Researcher: The binder covers a helical stretch and neighbouring strands on a bacterial antibiotic biosynthesis monooxygenase.

The target is: MSADTNDTGGNKSFIVIVTPRARPDKVDSARHALEAIAEPTRANPDCYEFRIFQDKNDLQSFTLIERWVSLDAVLVHGRRDYMAEYMALKDDIFETPPRGKFFHELSTARSDD

The starting minibinder is: DEEREKLAKKFYVEFAKWLLSEGFLSEEEVEELEEAIEGMSIDDAEKVILKYMEKALKKYEEQ

In silico complex, binder last:
Amino acid sequence: MSADTNDTGGNKSFIVIVTPRARPDKVDSARHALEAIAEPTRANPDCYEFRIFQDKNDLQSFTLIERWVSLDAVLVHGRRDYMAEYMALKDDIFETPPRGKFFHELSTARSDD
Amino acid sequence: DEEREKLAKKFYVEFAKWLLSEGFLSEEEVEELEEAIEGMSIDDAEKVILKYMEKALKKYEEQ
Repeated sequence: MSADTNDTGGNKSFIVIVTPRARPDKVDSARHALEAIAEPTRANPDCYEFRIFQDKNDLQSFTLIERWVSLDAVLVHGRRDYMAEYMALKDDIFETPPRGKFFHELSTARSDD
Repeated sequence: DEEREKLAKKFYVEFAKWLLSEGFLSEEEVEELEEAIEGMSIDDAEKVILKYMEKALKKYEEQ
């Protein structure tokens, strides 16, 4: 069974939410490191969304919301030069291990205007 | 290049450790995966980790 037999009424995508936490003295470095991968990641046509948030009340806490065409697309992204650079420095910047969860988006009616 | 491949494999090992923390892999499975990936081409490593992740997601949905 191929992907083109799936119901296209709600686009299938692979959604990841990652919550990295910067080390206490590395908050500025963390912001820069995440910013450095944002543009190259978004330029990838297999990446539908790549959004980065920092908690207003806990500056060490970041959240990434990612939408990809497939899990394979995420693995291919992990092979890119910009991700290699990120992987080389992230253990000095972030507390480990980063956590990720996978989601599918619920079909909900938009009702408030 | 060789350094990029090592870092990509590090990315894949972190996925396996995430699966361990969620209870879908044992410590022995992660060690075996880490050793196996080290000796593989990056293309083969990608196929292996994809297989583990798909298994984990299926098991996760059954809970």

Modeller: Nothing here is made or measured; all structures and binding effects are predictions. Each variant is compared with the template, the best design so far.

Researcher: Binder L7 touches target A84, M87 and A88, and binder A8 touches target R79. What is the verdict on L to E at position 7 with A to Q at 8?

Modeller: Much looser, as predicted, with no reliable pose. A charge on that nonpolar patch may be costly, though either edit could be responsible.

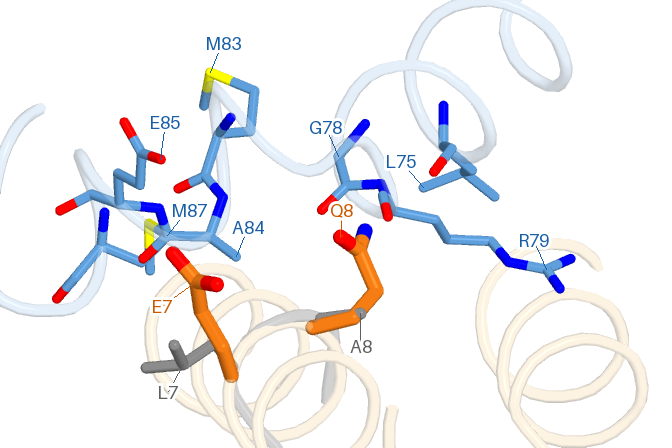
L to E at 7 and A to Q at 8 near target R79, A84 and M87, with old side chains gray, new ones orange and target residues blue. Dashes in these pictures mark polar contacts in a single prediction; the discussion ignores those that don't recur across predictions.

Researcher: Binder R4 forms a salt bridge with target D81. Would you expect R to K at position 4 to loosen the hold?

Modeller: No, it tightens the predicted hold and becomes the template. K4 has no steady contact, but binder F11 and Y12 gain contacts with target R79, so the benefit may be indirect.

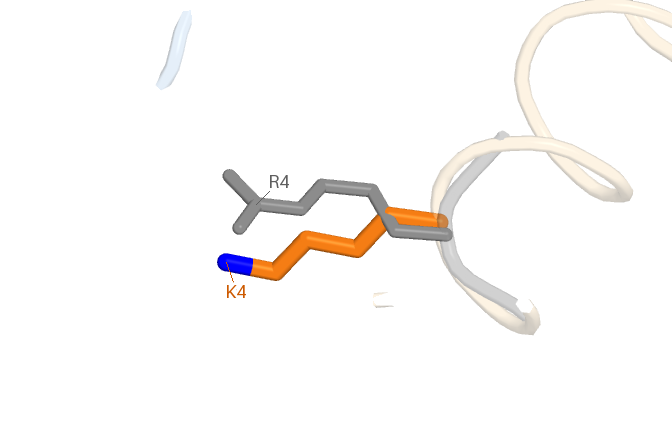
R to K at 4, with no target residue close enough to draw.

Researcher: Binder F11 lies against target L75, G78, R79 and M87, K17 grazes target R99, and L57 meets target F14. Is F to D at position 11, K to L at 17 and L to P at 57 stronger?

Modeller: No, far weaker in the prediction, without a dependable pose. Aspartate removes a central hydrophobic ring, and proline may disrupt helix 3.

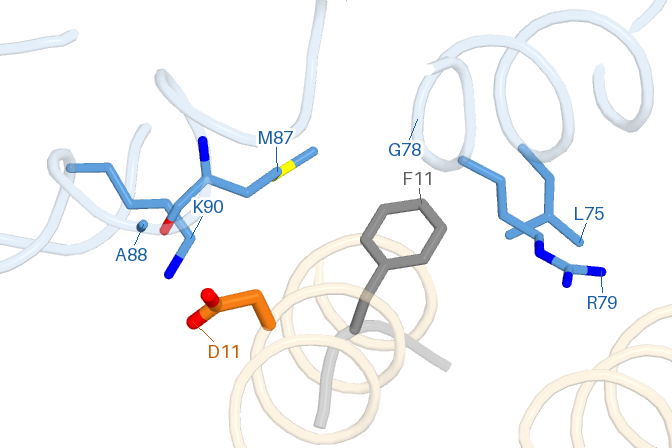
F to D at 11 near target L75, G78 and M87.

Researcher: Binder K10 pairs with target D91, L19 brushes target L71 and F102, and E62 has no steady partner. Briefly: K to F at position 10, L to Y at 19, E to P at 62, and binding?

Modeller: Predicted binding is badly impaired, and the pose is uncertain. Losing the salt bridge or crowding position 19 could explain it.

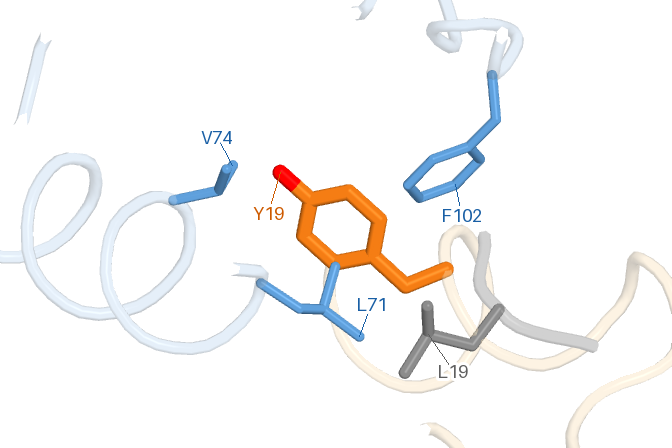
L to Y at 19 near target L71, V74 and F102.

Researcher: Binder E22 rests on target F102. Your verdict on E to D at position 22, with K to F at 17, near target R99, and E to A at the free position 62?

Modeller: About the same predicted binding, so the template stays. Binder D22 pairs with target K101 and hydrogen-bonds to the F102 backbone, perhaps offsetting contacts lost at target R79. Binder F17 and A62 find no steady partner.

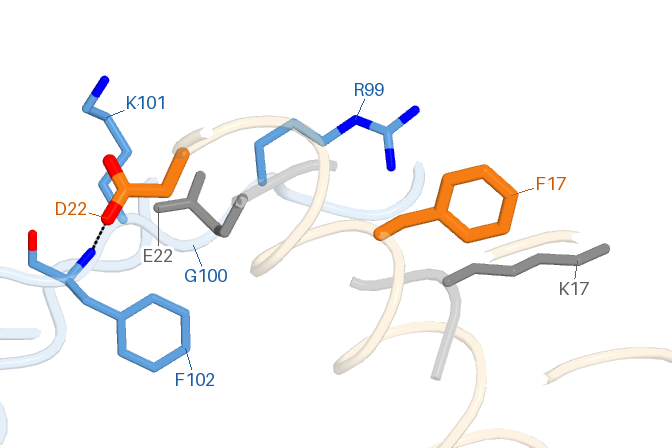
E to D at 22 and K to F at 17 near target R99, K101 and F102.

Researcher: Would L to M at binder position 57, against target F14, loosen the hold?

Modeller: No, the modelled hold is essentially unchanged. Methionine keeps target F14 and adds L71, so either nonpolar side chain seems to suit.

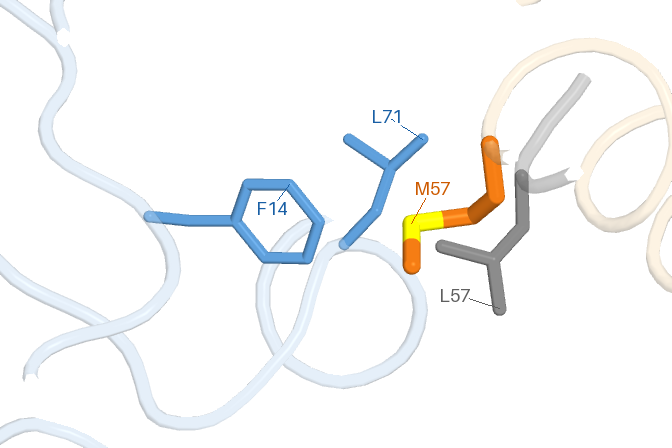
L to M at 57 beside target F14 and L71.

Researcher: Binder K10 pairs with target D91, Y12 touches target L75 and R79, and F15 covers target V74 and L75. Is K to N at position 10, Y to E at 12 and F to D at 15 stronger?

Modeller: No, it is predicted to be far weaker and has no trustworthy pose. Acids replace rings on a hydrophobic surface, probably a poor match, and position 10 loses its charge.

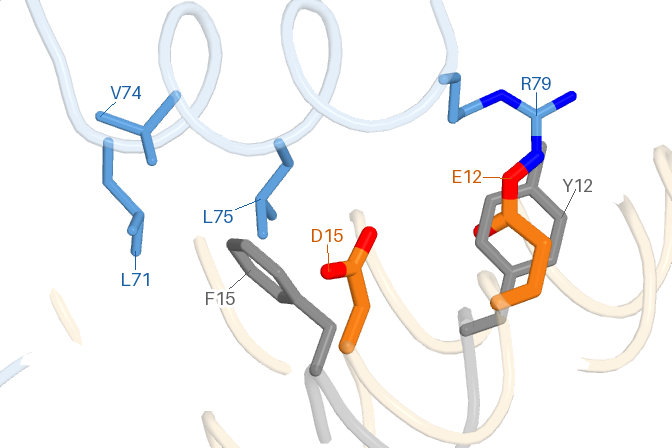
F to D at 15 and Y to E at 12 near target V74, L75 and R79.

Researcher: Binder L50 sits on target L75, while A56 has no steady contact. What do L to I at position 50 and A to Q at 56 do?

Modeller: They sharply impair predicted binding. Binder I50 only skims target D72 and L75, and Q56 gains nothing. Isoleucine's branching may fit poorly, but the contacts hardly explain so large a drop.

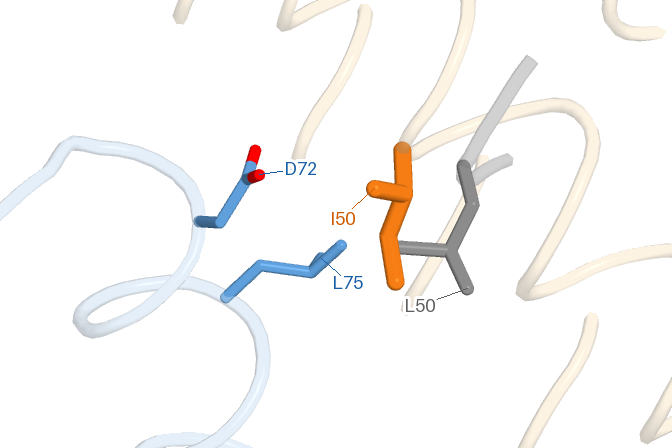
L to I at 50 beside target D72 and L75.

Researcher: Binder E14 pairs with target K90 near the like-charged D91, and E46 now has no steady partner. Tighter, looser or the same with E to D at position 14 and E to H at 46?

Modeller: Tighter in the model, and both edits carry forward. The pose shifts. Binder D14 keeps its salt bridge and touches target M87, while H46 hydrogen-bonds to target D72 and R79 and rests on L75 and V76. Histidine can donate and accept hydrogen bonds, which may suit those oppositely charged neighbours, though neither edit is isolated.

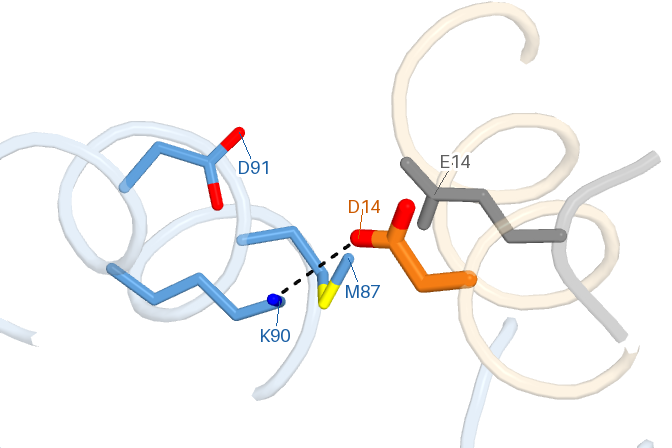
E to D at 14 near target M87, K90 and D91.

Researcher: Binder K4 now pairs with target D81, I42 touches target R79, and I49 touches target L75. Would K to R at position 4, with I to L at both 42 and 49, loosen the hold?

Modeller: Yes, the predicted hold loosens greatly. Binder R4 keeps the salt bridge and L49 keeps its partner, but L42 scarcely reaches target R79. The result fits the earlier preference for lysine without proving it the cause.

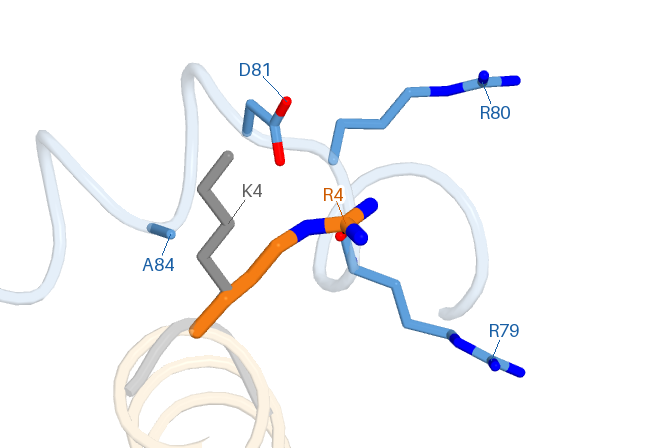
K to R at 4 near target D81 and A84.

Researcher: Binder W18 touches target V16, V18, R99, G100 and F102, hydrogen-bonding to the G100 backbone. Is W to I at position 18 stronger, together with I to T at 49, on target L75?

Modeller: Yes, it is predicted stronger and becomes the template. Binder I18 loses the hydrogen bond but lies along target P98, R99, G100 and F102, while T49 still touches target L75. Smaller side chains may seat better here.

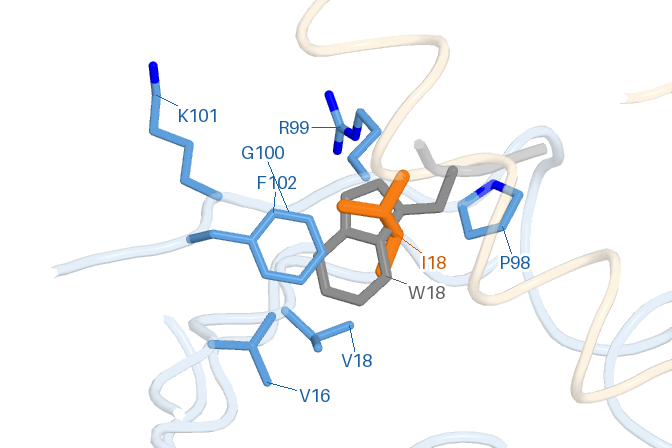
W to I at 18 near target P98, R99, G100 and F102.

Researcher: Binder E22 now pairs with target K101, and K47 has no steady contact. Briefly: E to Q at position 22, K to A at 47, and binding?

Modeller: No clear predicted effect, so neither is kept. Binder Q22 trades the salt bridge for a hydrogen bond to the target F102 backbone, apparently an even exchange. A47 stays free.

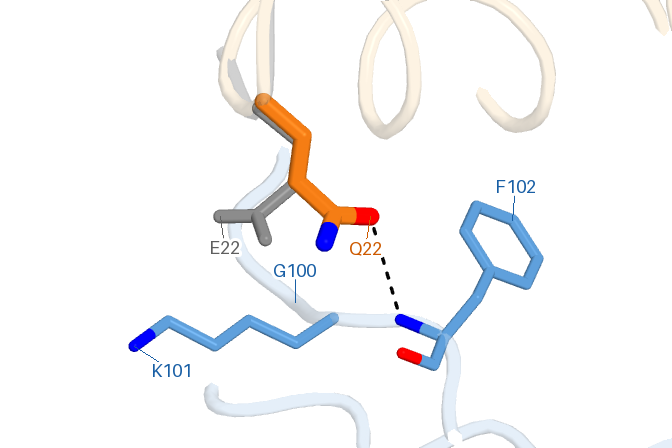
E to Q at 22 beside target K101 and F102.

Researcher: Binder F15 touches target F14, V16, L71, V74 and F102, L19 touches target F102, and E22 pairs with target K101. Your verdict on F to L at position 15, L to A at 19 and E to Q at 22?

Modeller: Tighter by prediction, giving a new template. Binder L15 and A19 touch the target only lightly, while Q22 bonds to the target F102 backbone and M53 reaches that residue too. Since Q22 brings no gain in the previous variant, reduced bulk is the likelier explanation.

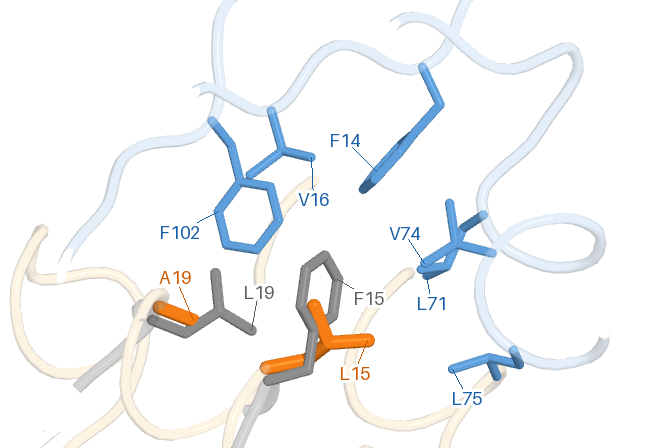
F to L at 15 and L to A at 19 near target V74, L75 and F102.

Researcher: Binder Y12 hydrogen-bonds to the target L75 backbone, L50 touches target L71, D72 and L75, and M53 meets target F102. Would Y to F at position 12, L to K at 50 and M to L at 53 loosen the hold?

Modeller: No, the predicted hold barely changes. Binder F12 loses the hydrogen bond, K50 pairs with target D72, and L53 moves to target L71. Gains and losses may cancel.

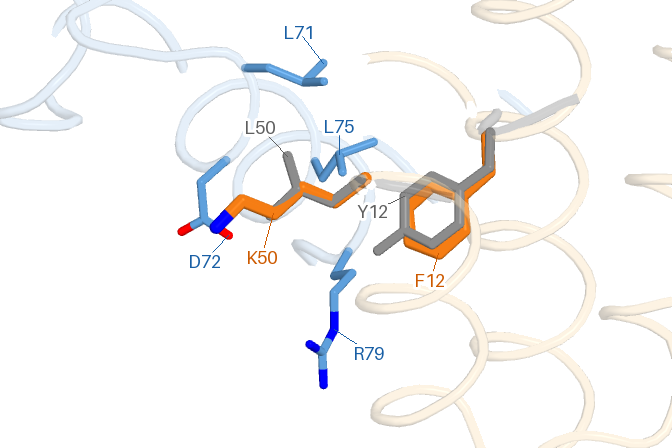
L to K at 50 and Y to F at 12 near target D72, L75 and R79.

Researcher: Is L to K at binder position 50 stronger alone, replacing the leucine on target L71, D72 and L75?

Modeller: No, it is predicted equivalent. A salt bridge with target D72 seems to just repay the lost hydrophobic contact.

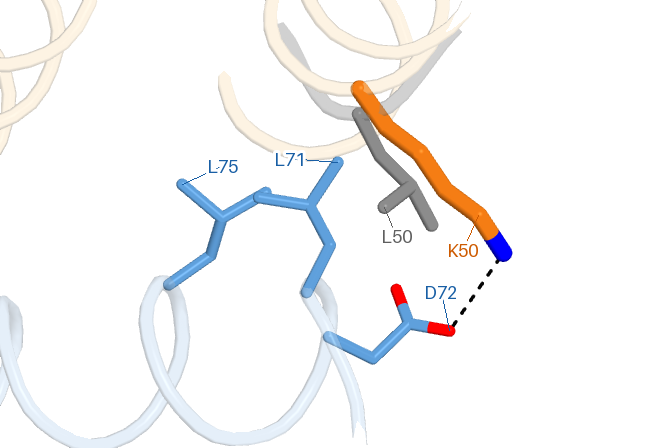
L to K at 50 near target L71, D72 and L75.

Researcher: Binder F24 has no steady contact, and M53 touches target F102. What do F to I at position 24 and M to L at 53 do?

Modeller: Little to the computed binding. Binder I24 brushes target F102 and L53 again meets target L71, suggesting latitude among nonpolar residues.

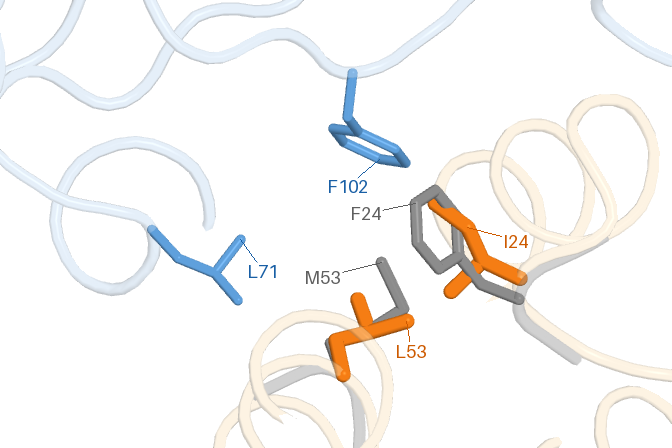
M to L at 53 and F to I at 24 near target L71 and F102.

Researcher: Binder L15 grazes target V74, L75 and F102, I18 lines target P98 through G100, and A19 skims target F102. Your verdict on L to F at position 15, I to Y at 18 and A to Y at 19?

Modeller: Far looser, the model predicts. All the new rings touch the target, yet binder Y12 and Q22 lose their bonds to the target L75 and F102 backbones. Crowding is plausible, matching the earlier gains with smaller residues.

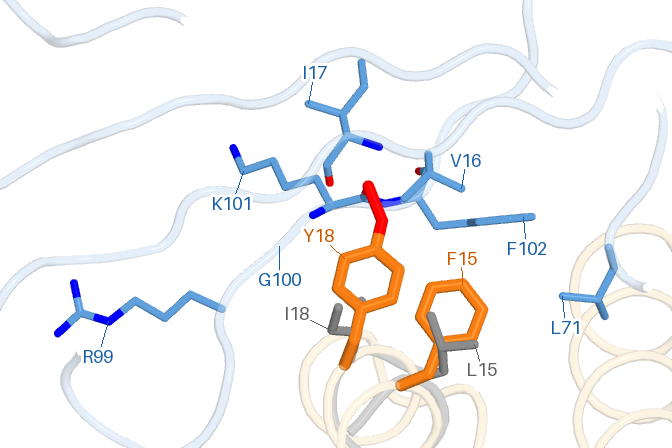
I to Y at 18 and L to F at 15 near target V16, L71, G100 and F102.

Researcher: Binder L7 touches target A84, M87 and A88, Q22 bonds to the target F102 backbone, and E61 grazes target H104. Would L to I at position 7, Q to L at 22 and E to M at 61 loosen the hold?

Modeller: Yes, the predicted hold loosens. Binder I7 loses target A88 and L22 cannot make the hydrogen bond, which may outweigh M61 settling against target H104.

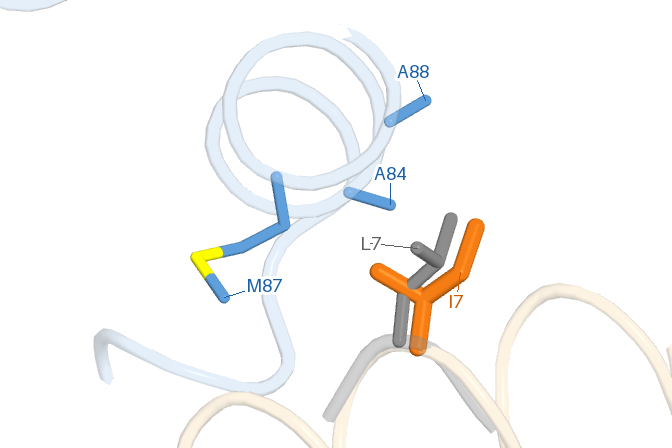
L to I at 7 beside target A84, M87 and A88.

Researcher: Is Y to F at binder position 12, on target L75 and R79, stronger with I to L at 37, which has no steady contact?

Modeller: No, equivalent in the prediction. Binder F12 keeps both partners without the hydrogen bond, and L37 stays free. The ring seems to matter more than its hydroxyl.

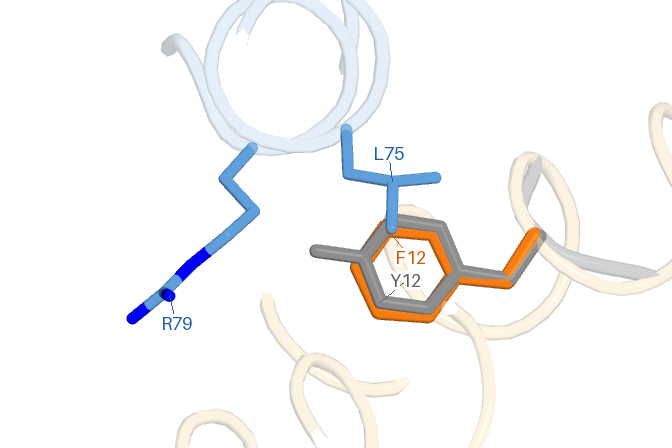
Y to F at 12 beside target L75 and R79.

Researcher: Which design is best overall?

Modeller: The template with K4, D14, L15, I18, A19, Q22, H46 and T49. It has a confidently modelled interface and far better predicted binding than the start.

Its sequence is: DEEKEKLAKKFYVDLAKIALSQGFLSEEEVEELEEAIEGMSIDDAHKVTLKYMEKALKKYEEQ

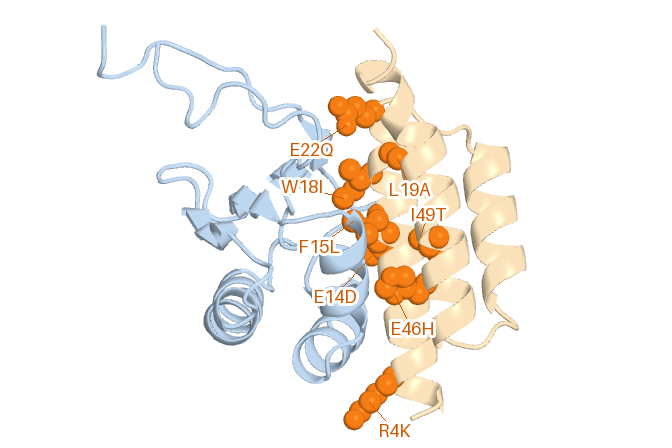
The final complex, with the target pale blue, the binder pale orange and changed side chains as orange spheres.

Researcher: What does this target want from a binder?

Modeller: The predictions favor nonpolar binder residues along the target's helices: leucine at 7 and rings at 11 and 12, covering target V74, L75, M87 and A88. Around target F102, they favor modest side chains at binder 15, 18 and 19, a polar one at 22, and nonpolar ones at 53 and 57.

Polar partners complete the interface: binder K4 with target D81, K10 with D91, D14 with K90, D43 with R79, and H46 with D72 and R79. Binder position 50 takes leucine or lysine.

They disfavor acids on the hydrophobic face, rings crowded into 15, 18 and 19, and proline within a helix. Even swaps between leucine and isoleucine deserve caution at the interface, although most of these lessons rest on combined edits.